The starting design is a 77-residue minibinder that rests its first and third helices against the target, the pentacotripeptide-repeat region of a PRORP domain-containing protein from Selaginella moellendorffii. All structures and outcomes here come from computation, and none from experiment.

Target: MSKRTLVTWTALIAGYAHFGHGRDAIQIFHEMEVEGIDPDDLCFLKVISACTHIGLLEKALNYLLSMSSDHCLEPSQEHYVCVADGFGRIGNLKRAEEVIYGMPYKPNAEALGALLGACRIHPQNSPTIGKRAANQVLRDNNPKDVHRLLHIFT

Starting design: MSRRSLSRREFEEALEEFMEGAEELLEFADETDDEEAVAREAERLIEEARETLPDGSEDDLEMFEEVIEAIAEDFLR

The two are predicted to dock like this:
């Protein structure tokens, strides 16, 4: 009998996550690990996304941190942004900012956009975070990106 | 008319049934050596999804097709 591959496991996780069944996606990820299939960066992105969409933000953060500590995988900016978006949606702008500025990269336009978007939704939680992110957009980006990112904020 | 408006509840139930069907296909593929039977069942599941999902659900159909194709292609390799 053929053994399920990482591609099949990742497709199942992605399908469940896309259709709003994040708990099923997490369970499939666990079953994949029990079967001895090591996750890759894409697989982690899918399970992290599943976690953030159902509000399991501490589990999402734990998956993110485990990529390097347990799997020798370097999370990309996209992984960090996914977690930060989760915190931003629930109004925890401090945690969202910590995730974005704690990554080992200079925040790209997508990362700063996630902070600006969260600030627009939750303007009373930390107004200085939005101003700091907007100022970094102005300092670090070409005029085309600046206009697009600041439109999101407004 | 195979395409029709679905309520939110009916839409959510259809997506659940599609993923249940994908898991059944995976179990079937684990139990058989018949490549044509697996391919036929995969095509049936994709066609059923295409007929069930309303207009404007192209992203959902594409995601489901990717899931089914991953299962069927992995079996064939």
């Amino acid at each position: 009998m053929s053994k399920r591959t990482l591609v099949t496991w990742t497709a199942l996780i992605a399908g469940y996550a896309h259709f709003g069944h994040g708990r099923d996606a997490i369970q499939i990820f666990h079953e994949m690990e029990v079967e001895g299939i090591d996750p890759d960066d894409l697989c982690f992105l899918k399970v992290i996304s599943a976690c953030t969409h159902i509000g399991l933000l501490e589990k999402a953060l734990n998956y993110l941190l485990s990529m390097s500590s347990d799997h020798c995988l370097e999370p990309s900016q996209e992984h960090y942004v996914c977690v930060a978006d989760g915190f931003g949606r629930i109004g925890n702008l401090k945690r969202a900012e910590e995730v974005i500025y704690g990554m080992p990269y200079k925040p790209n336009a997508e990362a700063l956009g996630a902070l600006l978007g969260a600030c627009r939704i939750h303007p009373q939680n930390s107004p200085t975070i939005g101003k700091r992110a907007a100022n970094q957009v102005l300092r670090d980006n070409n005029p085309k990106d600046v206009h697009r990112l600041l439109h999101i904020f407004t | 008319m195979s395409r029709r408006s679905l309520s939110r509840r009916e839409f959510e139930e259809a997506l659940e049934e599609f993923m249940e069907g994908a898991e059944e296909l995976l179990e079937f593929a684990d139990e058989t050596d018949d490549e044509e039977a697996v391919a036929r069942e995969a095509e049936r599941l994709i066609e059923e999804a295409r007929e069930t999902l309303p207009d404007g659900s192209e992203d959902d159909l594409e995601m489901f097709e990717e899931v089914i194709e991953a299962i069927a292609e992995d079996f064939l390799r």

On the binder's first helix, Leu15 and Met19 lie against target Phe19, while Glu16 meets target His21, Glu23 hydrogen-bonds to target Tyr16, and Leu26 rests on target Arg4 and Thr8. On the third helix, Asp60 and Met63 meet target His18 and Phe19, and Asp74 hydrogen-bonds to target Thr5 and Thr8. Each trial edits the parent, the best binder so far.

## Trial 1: position 16

What does changing glutamate 16 to arginine, in the first helix, do?

Prediction: The variant outperforms the starting design in silico and becomes the parent. Arginine keeps the packing against target His21 and adds a salt bridge to target Asp24, so replacing a like charge with an opposite one probably helps. Binder Glu12 and Asp30 also gain hydrogen bonds, to target His21 and Lys3 respectively.

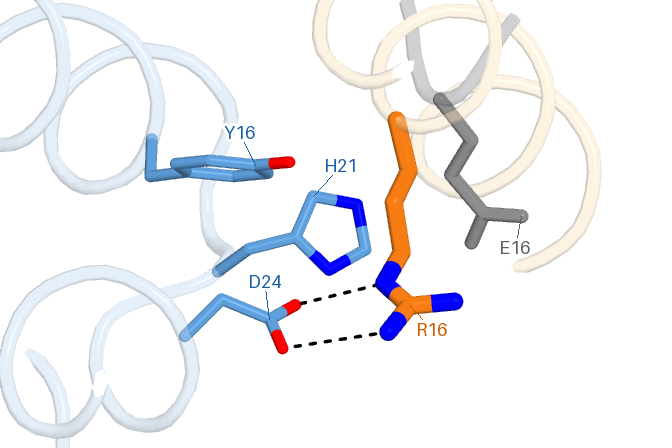
Glutamate 16 (gray) to arginine (orange), with target Tyr16, His21 and Asp24 in blue. In every panel, a dashed line is a polar contact in that particular model; the text follows the consensus of the predictions, so the two can differ.

## Trial 2: position 59

How does aspartate 59 to glutamate, in the third helix, fare?

Prediction: The edit is tolerated but brings no gain, so the parent stays. Either acid only grazes target His18, suggesting that side-chain length matters little here.

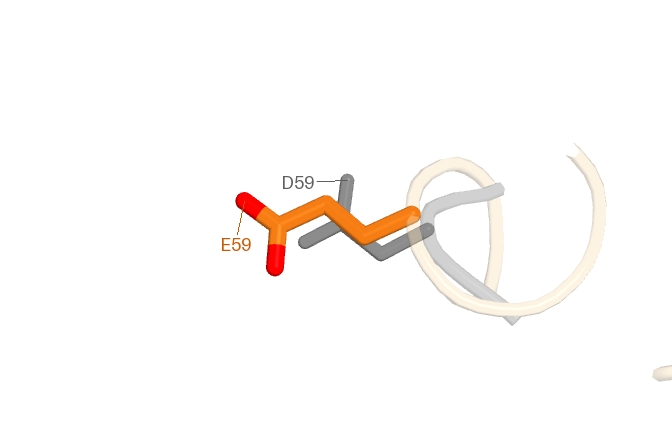
Aspartate 59 to glutamate, with no target residue near enough to draw.

## Trial 3: position 32

What follows from threonine 32 to aspartate, in a binder loop?

Prediction: This variant underperforms in silico. Thr32 has a backbone hydrogen bond with target Lys3, whereas aspartate makes no lasting contact, and binder Asp30 loses its bond to Lys3 too. Loosening this end may outweigh the contacts gained along the third helix.

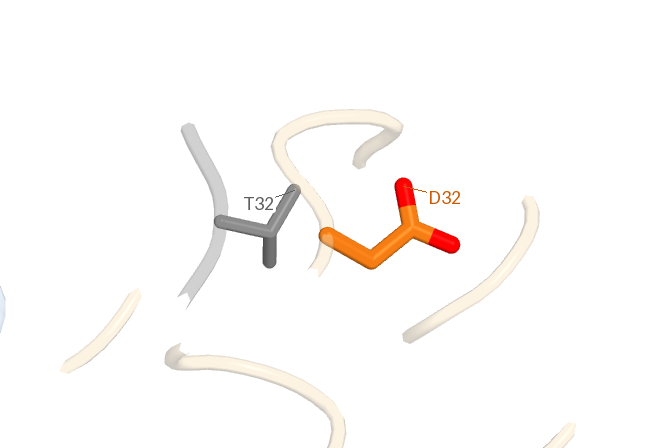
Threonine 32 to aspartate, with no target residue in drawing range.

## Trial 4: position 19

How does the first helix respond to methionine 19 to glutamate?

Prediction: The edit is severely damaging, leaving no reliable binding pose. Met19 nestles among target Leu12, Gly15, Tyr16 and Phe19. Burying a charge in this largely nonpolar patch would probably be costly.

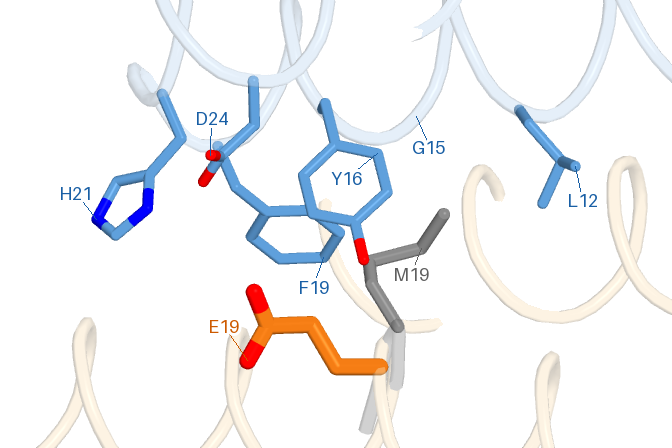
Methionine 19 to glutamate, with target Leu12, Gly15, Tyr16 and Phe19.

## Trial 5: position 16

What happens with arginine 16 to phenylalanine?

Prediction: The variant underperforms the parent in silico. The ring still lies against target His21 but cannot form a salt bridge with target Asp24, and the hydrogen bonds gained in trial 1 disappear. Packing alone seems not to replace the positive charge.

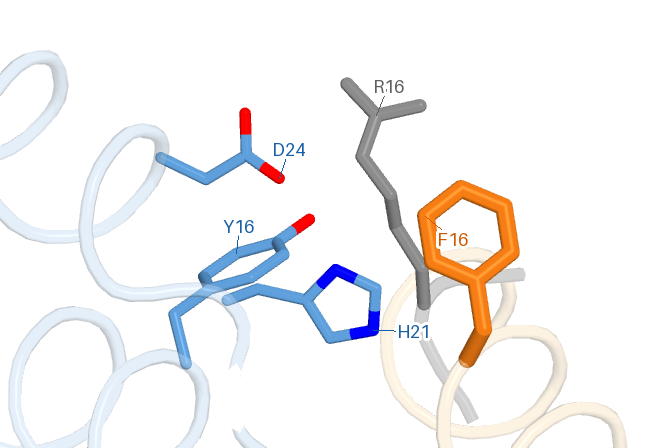
Arginine 16 to phenylalanine, with target Tyr16, His21 and Asp24.

## Trial 6: position 63

What is the effect of methionine 63 to isoleucine, in the third helix?

Prediction: It is strongly damaging, and the binder cannot be placed with confidence. Met63 fits against target Gly15, His18 and Phe19. Isoleucine is also hydrophobic, but its shorter, branched shape may not follow that surface.

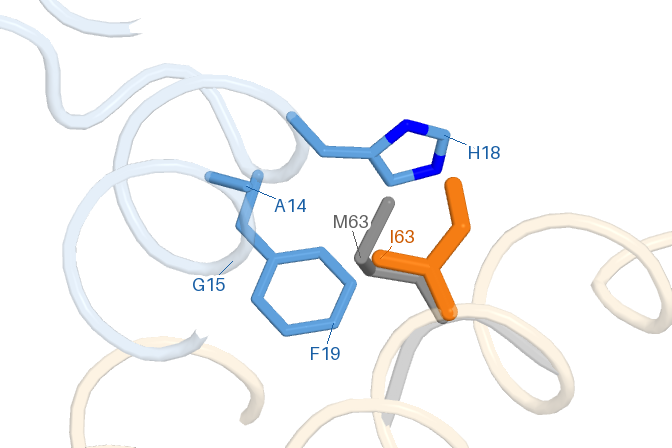
Methionine 63 to isoleucine, overlaid on the parent's pose, with target Gly15, His18 and Phe19.

## Trial 7: position 29

How does alanine 29 to proline, late in the first helix, turn out?

Prediction: The variant underperforms by a wide margin in silico, with no dependable pose. Ala29 makes a backbone hydrogen bond with target Lys3. Proline lacks an amide hydrogen and tends to break helices, so it probably distorts this stretch.

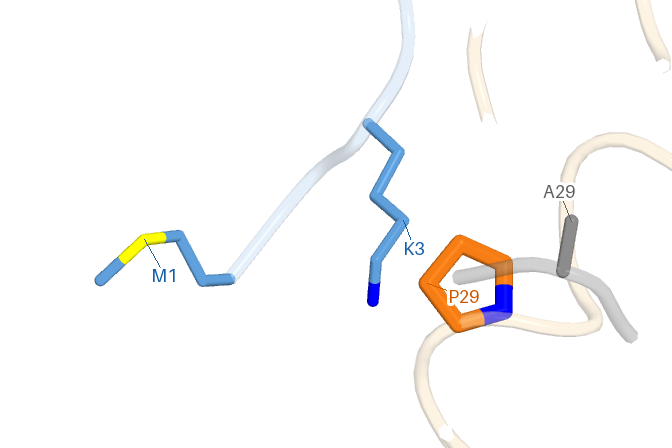
Alanine 29 to proline, overlaid on the parent's pose, with target Met1 and Lys3.

## Trial 8: position 63

What about methionine 63 to leucine?

Prediction: The edit is severely damaging and yields no trustworthy complex. Leucine suits helices better than isoleucine does, yet neither replaces methionine against target Gly15, His18 and Phe19. This suggests a need for a long, flexible, unbranched side chain.

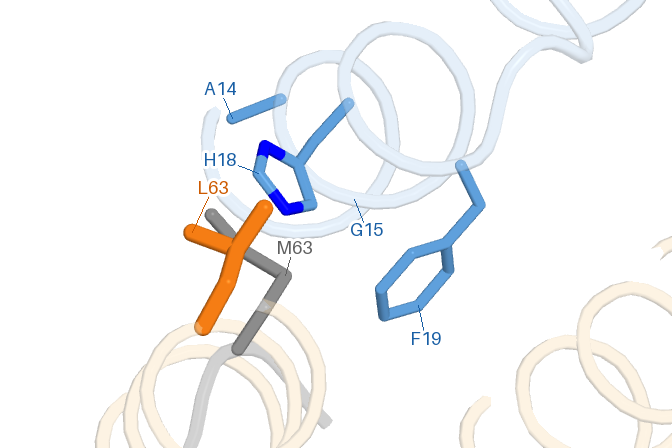
Methionine 63 to leucine, with target Ala14, Gly15, His18 and Phe19.

## Trial 9: position 12

What comes of glutamate 12 to methionine, in the first helix?

Prediction: The variant falls far short of the parent in silico, and its placement is uncertain. Glu12 has a backbone hydrogen bond with target His21. Methionine could in principle keep such a bond, so the contacts do not explain the loss.

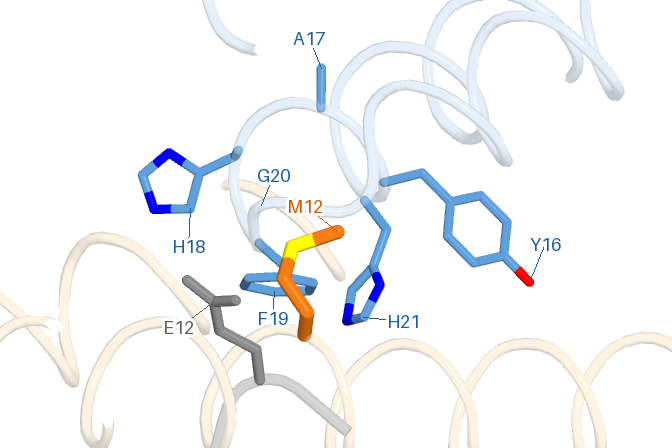
Glutamate 12 to methionine, overlaid on the parent's pose, with target Phe19, Gly20 and His21.

## Trial 10: position 74

How does aspartate 74 to arginine, in the third helix, compare?

Prediction: It is heavily damaging, with no credible pose remaining. Asp74 hydrogen-bonds to target Thr5 and Thr8, where a loop leads into a helix. A compact hydrogen-bond acceptor suits such a site, while arginine, a long, positive donor, probably cannot take its role.

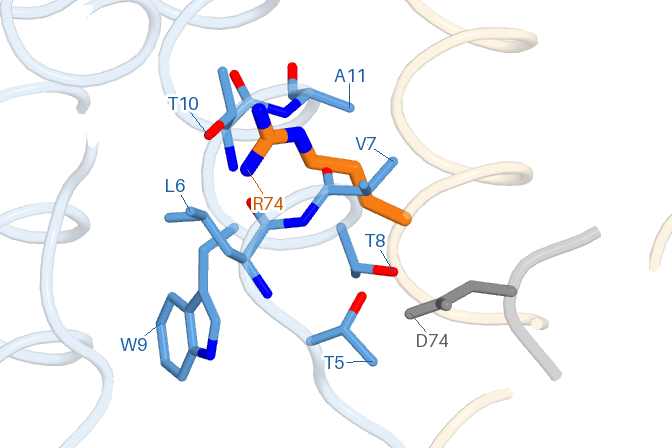
Aspartate 74 to arginine, overlaid on the parent's pose, with target Thr5, Val7 and Thr8.

## Trial 11: position 67

What does valine 67 to glutamate do in the third helix?

Prediction: The variant underperforms badly in silico and finds no convincing pose. Val67 only brushes target Ala11, Leu12 and Gly15, but their side chains offer nothing to a charge. A larger, acidic residue probably fits poorly there.

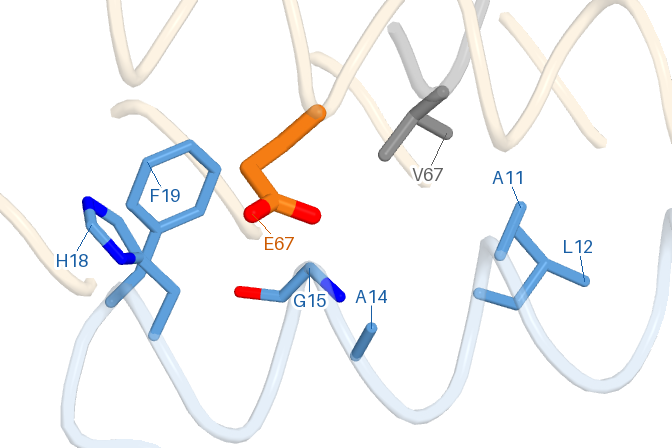
Valine 67 to glutamate, overlaid on the parent's pose, with target Ala11, Leu12 and Gly15.

## Trial 12: position 19

Where does methionine 19 to isoleucine lead?

Prediction: The edit is very damaging, and the modelled complex becomes unreliable. Isoleucine keeps the nonpolar character that glutamate removed, so hydrophobicity alone seems insufficient. Methionine's reach and flexibility may be what lets it span target Leu12, Gly15, Tyr16 and Phe19.

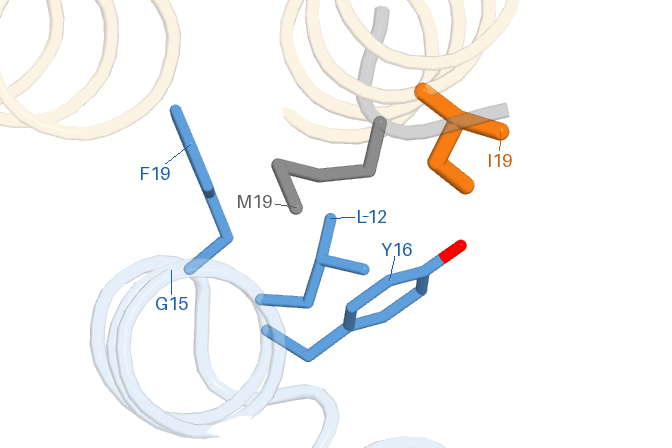
Methionine 19 to isoleucine, with target Leu12, Gly15, Tyr16 and Phe19.

## Trial 13: position 23

What results from glutamate 23 to aspartate, in the first helix?

Prediction: The variant greatly underperforms in silico, without a well-supported pose. Glu23 both lies against target Tyr16 and hydrogen-bonds to it. Aspartate has the same charge but is a carbon shorter and less favorable in helices, so it may fail to reach.

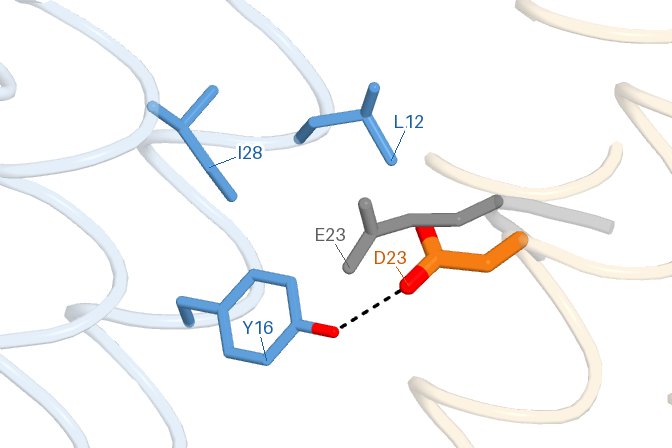
Glutamate 23 to aspartate, with target Leu12, Tyr16 and Ile28.

## Trial 14: position 71

How does the third helix take isoleucine 71 to alanine?

Prediction: The change is severely damaging and leaves the pose in doubt. Ile71 touches target Thr8 and Leu12 only lightly, which hardly accounts for so large a loss. Its bulk may also support the binder's own fold.

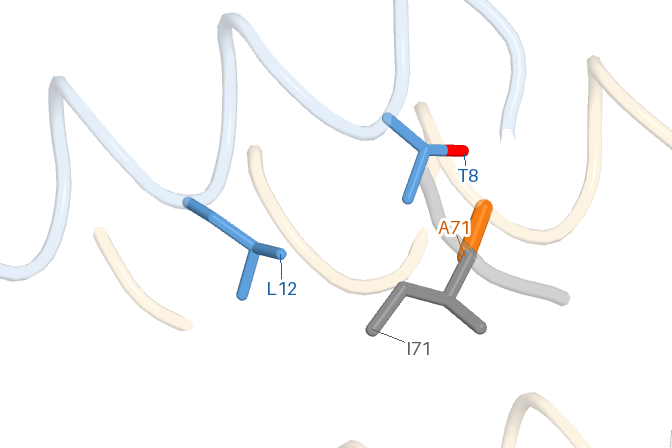
Isoleucine 71 to alanine, with target Thr8 and Leu12.

## Trial 15: position 11

What is the effect of phenylalanine 11 to tyrosine, in the first helix?

Prediction: The edit is advantageous, and this variant, which retains Arg16, becomes the parent. Neither ring keeps contact with the target. New packing appears elsewhere: binder Glu23 on target Leu12, binder Met63 on target Ala14, and binder Val67 on target Ala11. The added hydroxyl may act indirectly, by adjusting how the helices sit.

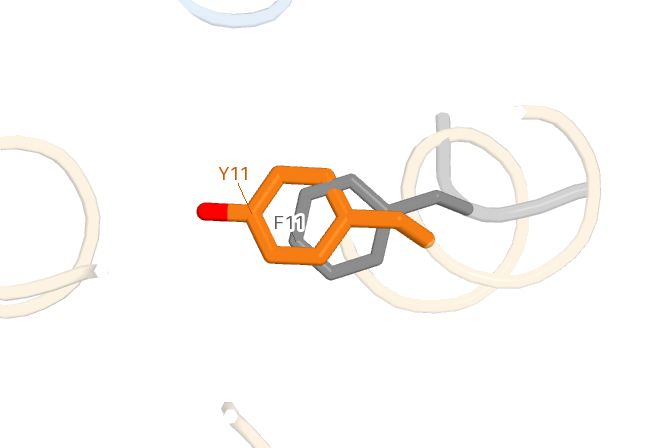
Phenylalanine 11 to tyrosine, with no target residue near enough to show.

## Trial 16: position 16

How does arginine 16 to alanine fare?

Prediction: The variant underperforms its parent by a large margin in silico. Alanine loses the salt bridge with target Asp24 and scarcely reaches target His21, and binder Glu12, Glu23 and Asp30 lose contacts as well. Giving up both charge and packing probably explains the size of the drop.

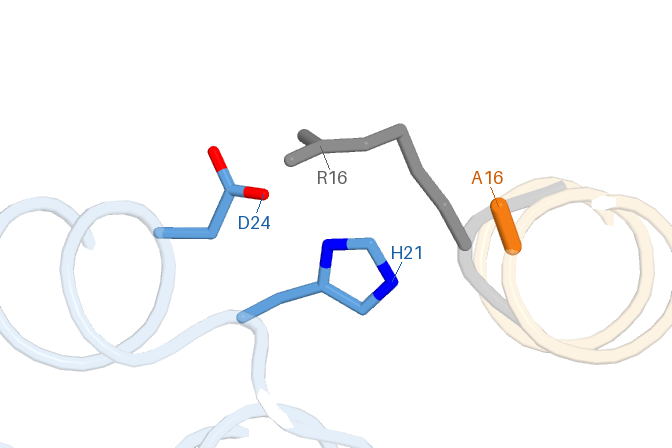
Arginine 16 to alanine, with target His21 and Asp24.

## Trial 17: position 16

What happens with arginine 16 to lysine?

Prediction: The edit is tolerated, coming out about level with the parent, which keeps arginine. Lysine preserves both the packing on target His21 and the salt bridge with target Asp24. Taken with glutamate, phenylalanine and alanine, this points to a preference for a long, positive side chain.

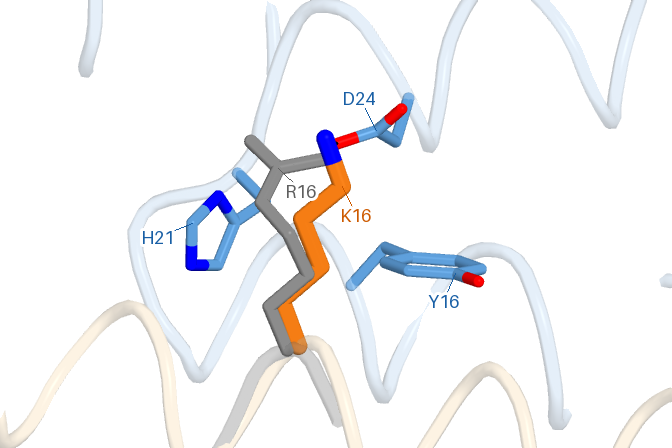
Arginine 16 to lysine, with target Tyr16, His21 and Asp24.

## Trial 18: position 64

What follows from phenylalanine 64 to lysine, in the third helix?

Prediction: The edit is strongly damaging, and no reliable pose emerges. Phe64 makes only glancing contact with target Phe19. Replacing its ring with a charged chain may disturb the nonpolar cluster around that residue, or the binder's core.

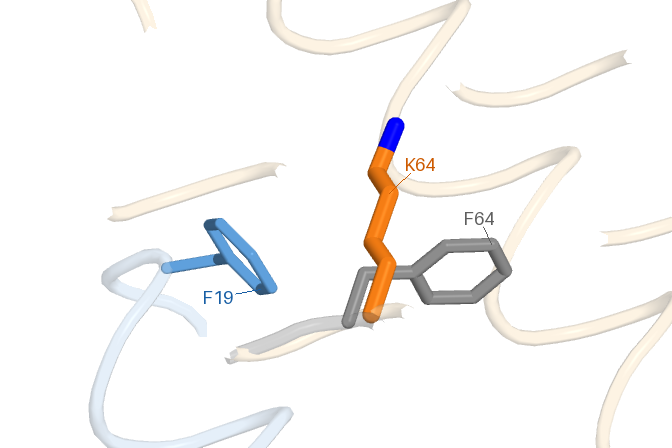
Phenylalanine 64 to lysine, with target Phe19.

## Trial 19: position 26

How does leucine 26 to alanine, in the first helix, turn out?

Prediction: The variant outperforms the parent in silico and replaces it. Leucine presses on target Arg4 and Thr8, which alanine only skims. Meanwhile binder Glu23 gains packing on target Ile28, and binder Asp30 and Asp74 gain hydrogen bonds to the backbone of target Arg4 and Thr5 respectively. Some contacts with target Lys3 and Gly15 are lost, but the smaller side chain may let the binder settle more favorably.

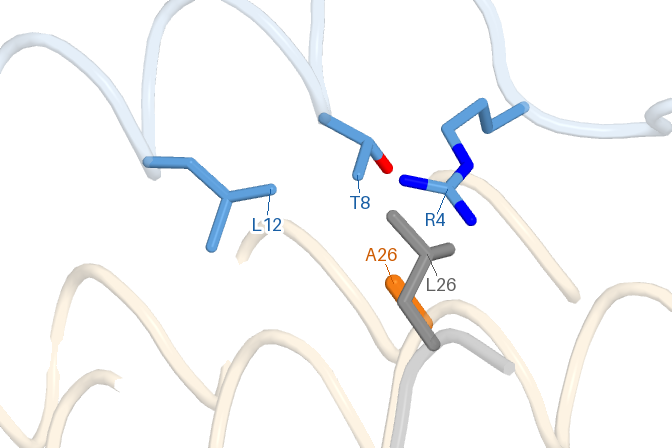
Leucine 26 to alanine, with target Arg4, Thr8 and Leu12.

## The final design

The best design overall carries glutamate 16 to arginine, phenylalanine 11 to tyrosine and leucine 26 to alanine. It far outperforms the starting design in silico, and its interface is predicted with confidence.

Final design: MSRRSLSRREYEEALREFMEGAEELAEFADETDDEEAVAREAERLIEEARETLPDGSEDDLEMFEEVIEAIAEDFLR

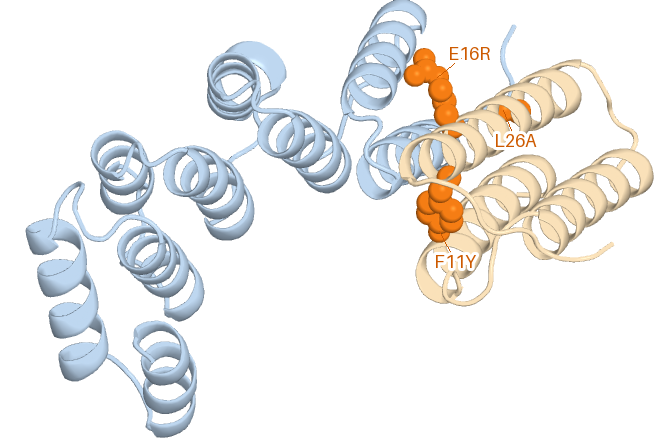
The final complex, with the target pale blue, the binder pale orange and the edited side chains as orange spheres.

## What this target wants

The predictions favor nonpolar cover over the target's helical surface from Ala11 to Phe19. Binder Met19 and Met63 appear to need their long, unbranched shapes, with Leu15, Phe64, Val67 and Ile71 completing the patch.

Around it, they favor polar groups of suitable reach: arginine or lysine at binder position 16 for target His21 and Asp24, glutamate at 23 for target Tyr16, and aspartate at 74 for target Thr5 and Thr8. In the final model, binder Asp30 and Asp33 also form salt bridges with target Arg4 and Lys3 respectively. Alanine is preferred to leucine at binder position 26, and tyrosine to phenylalanine at 11, while Glu12 and Thr32 are best kept.

The predictions argue against charges at binder positions 19, 64 and 67, branched replacements for either interface methionine, shorter side chains at 23 and 71, proline at 29 and arginine at 74. Even a residue that only brushes the target can matter greatly in these models.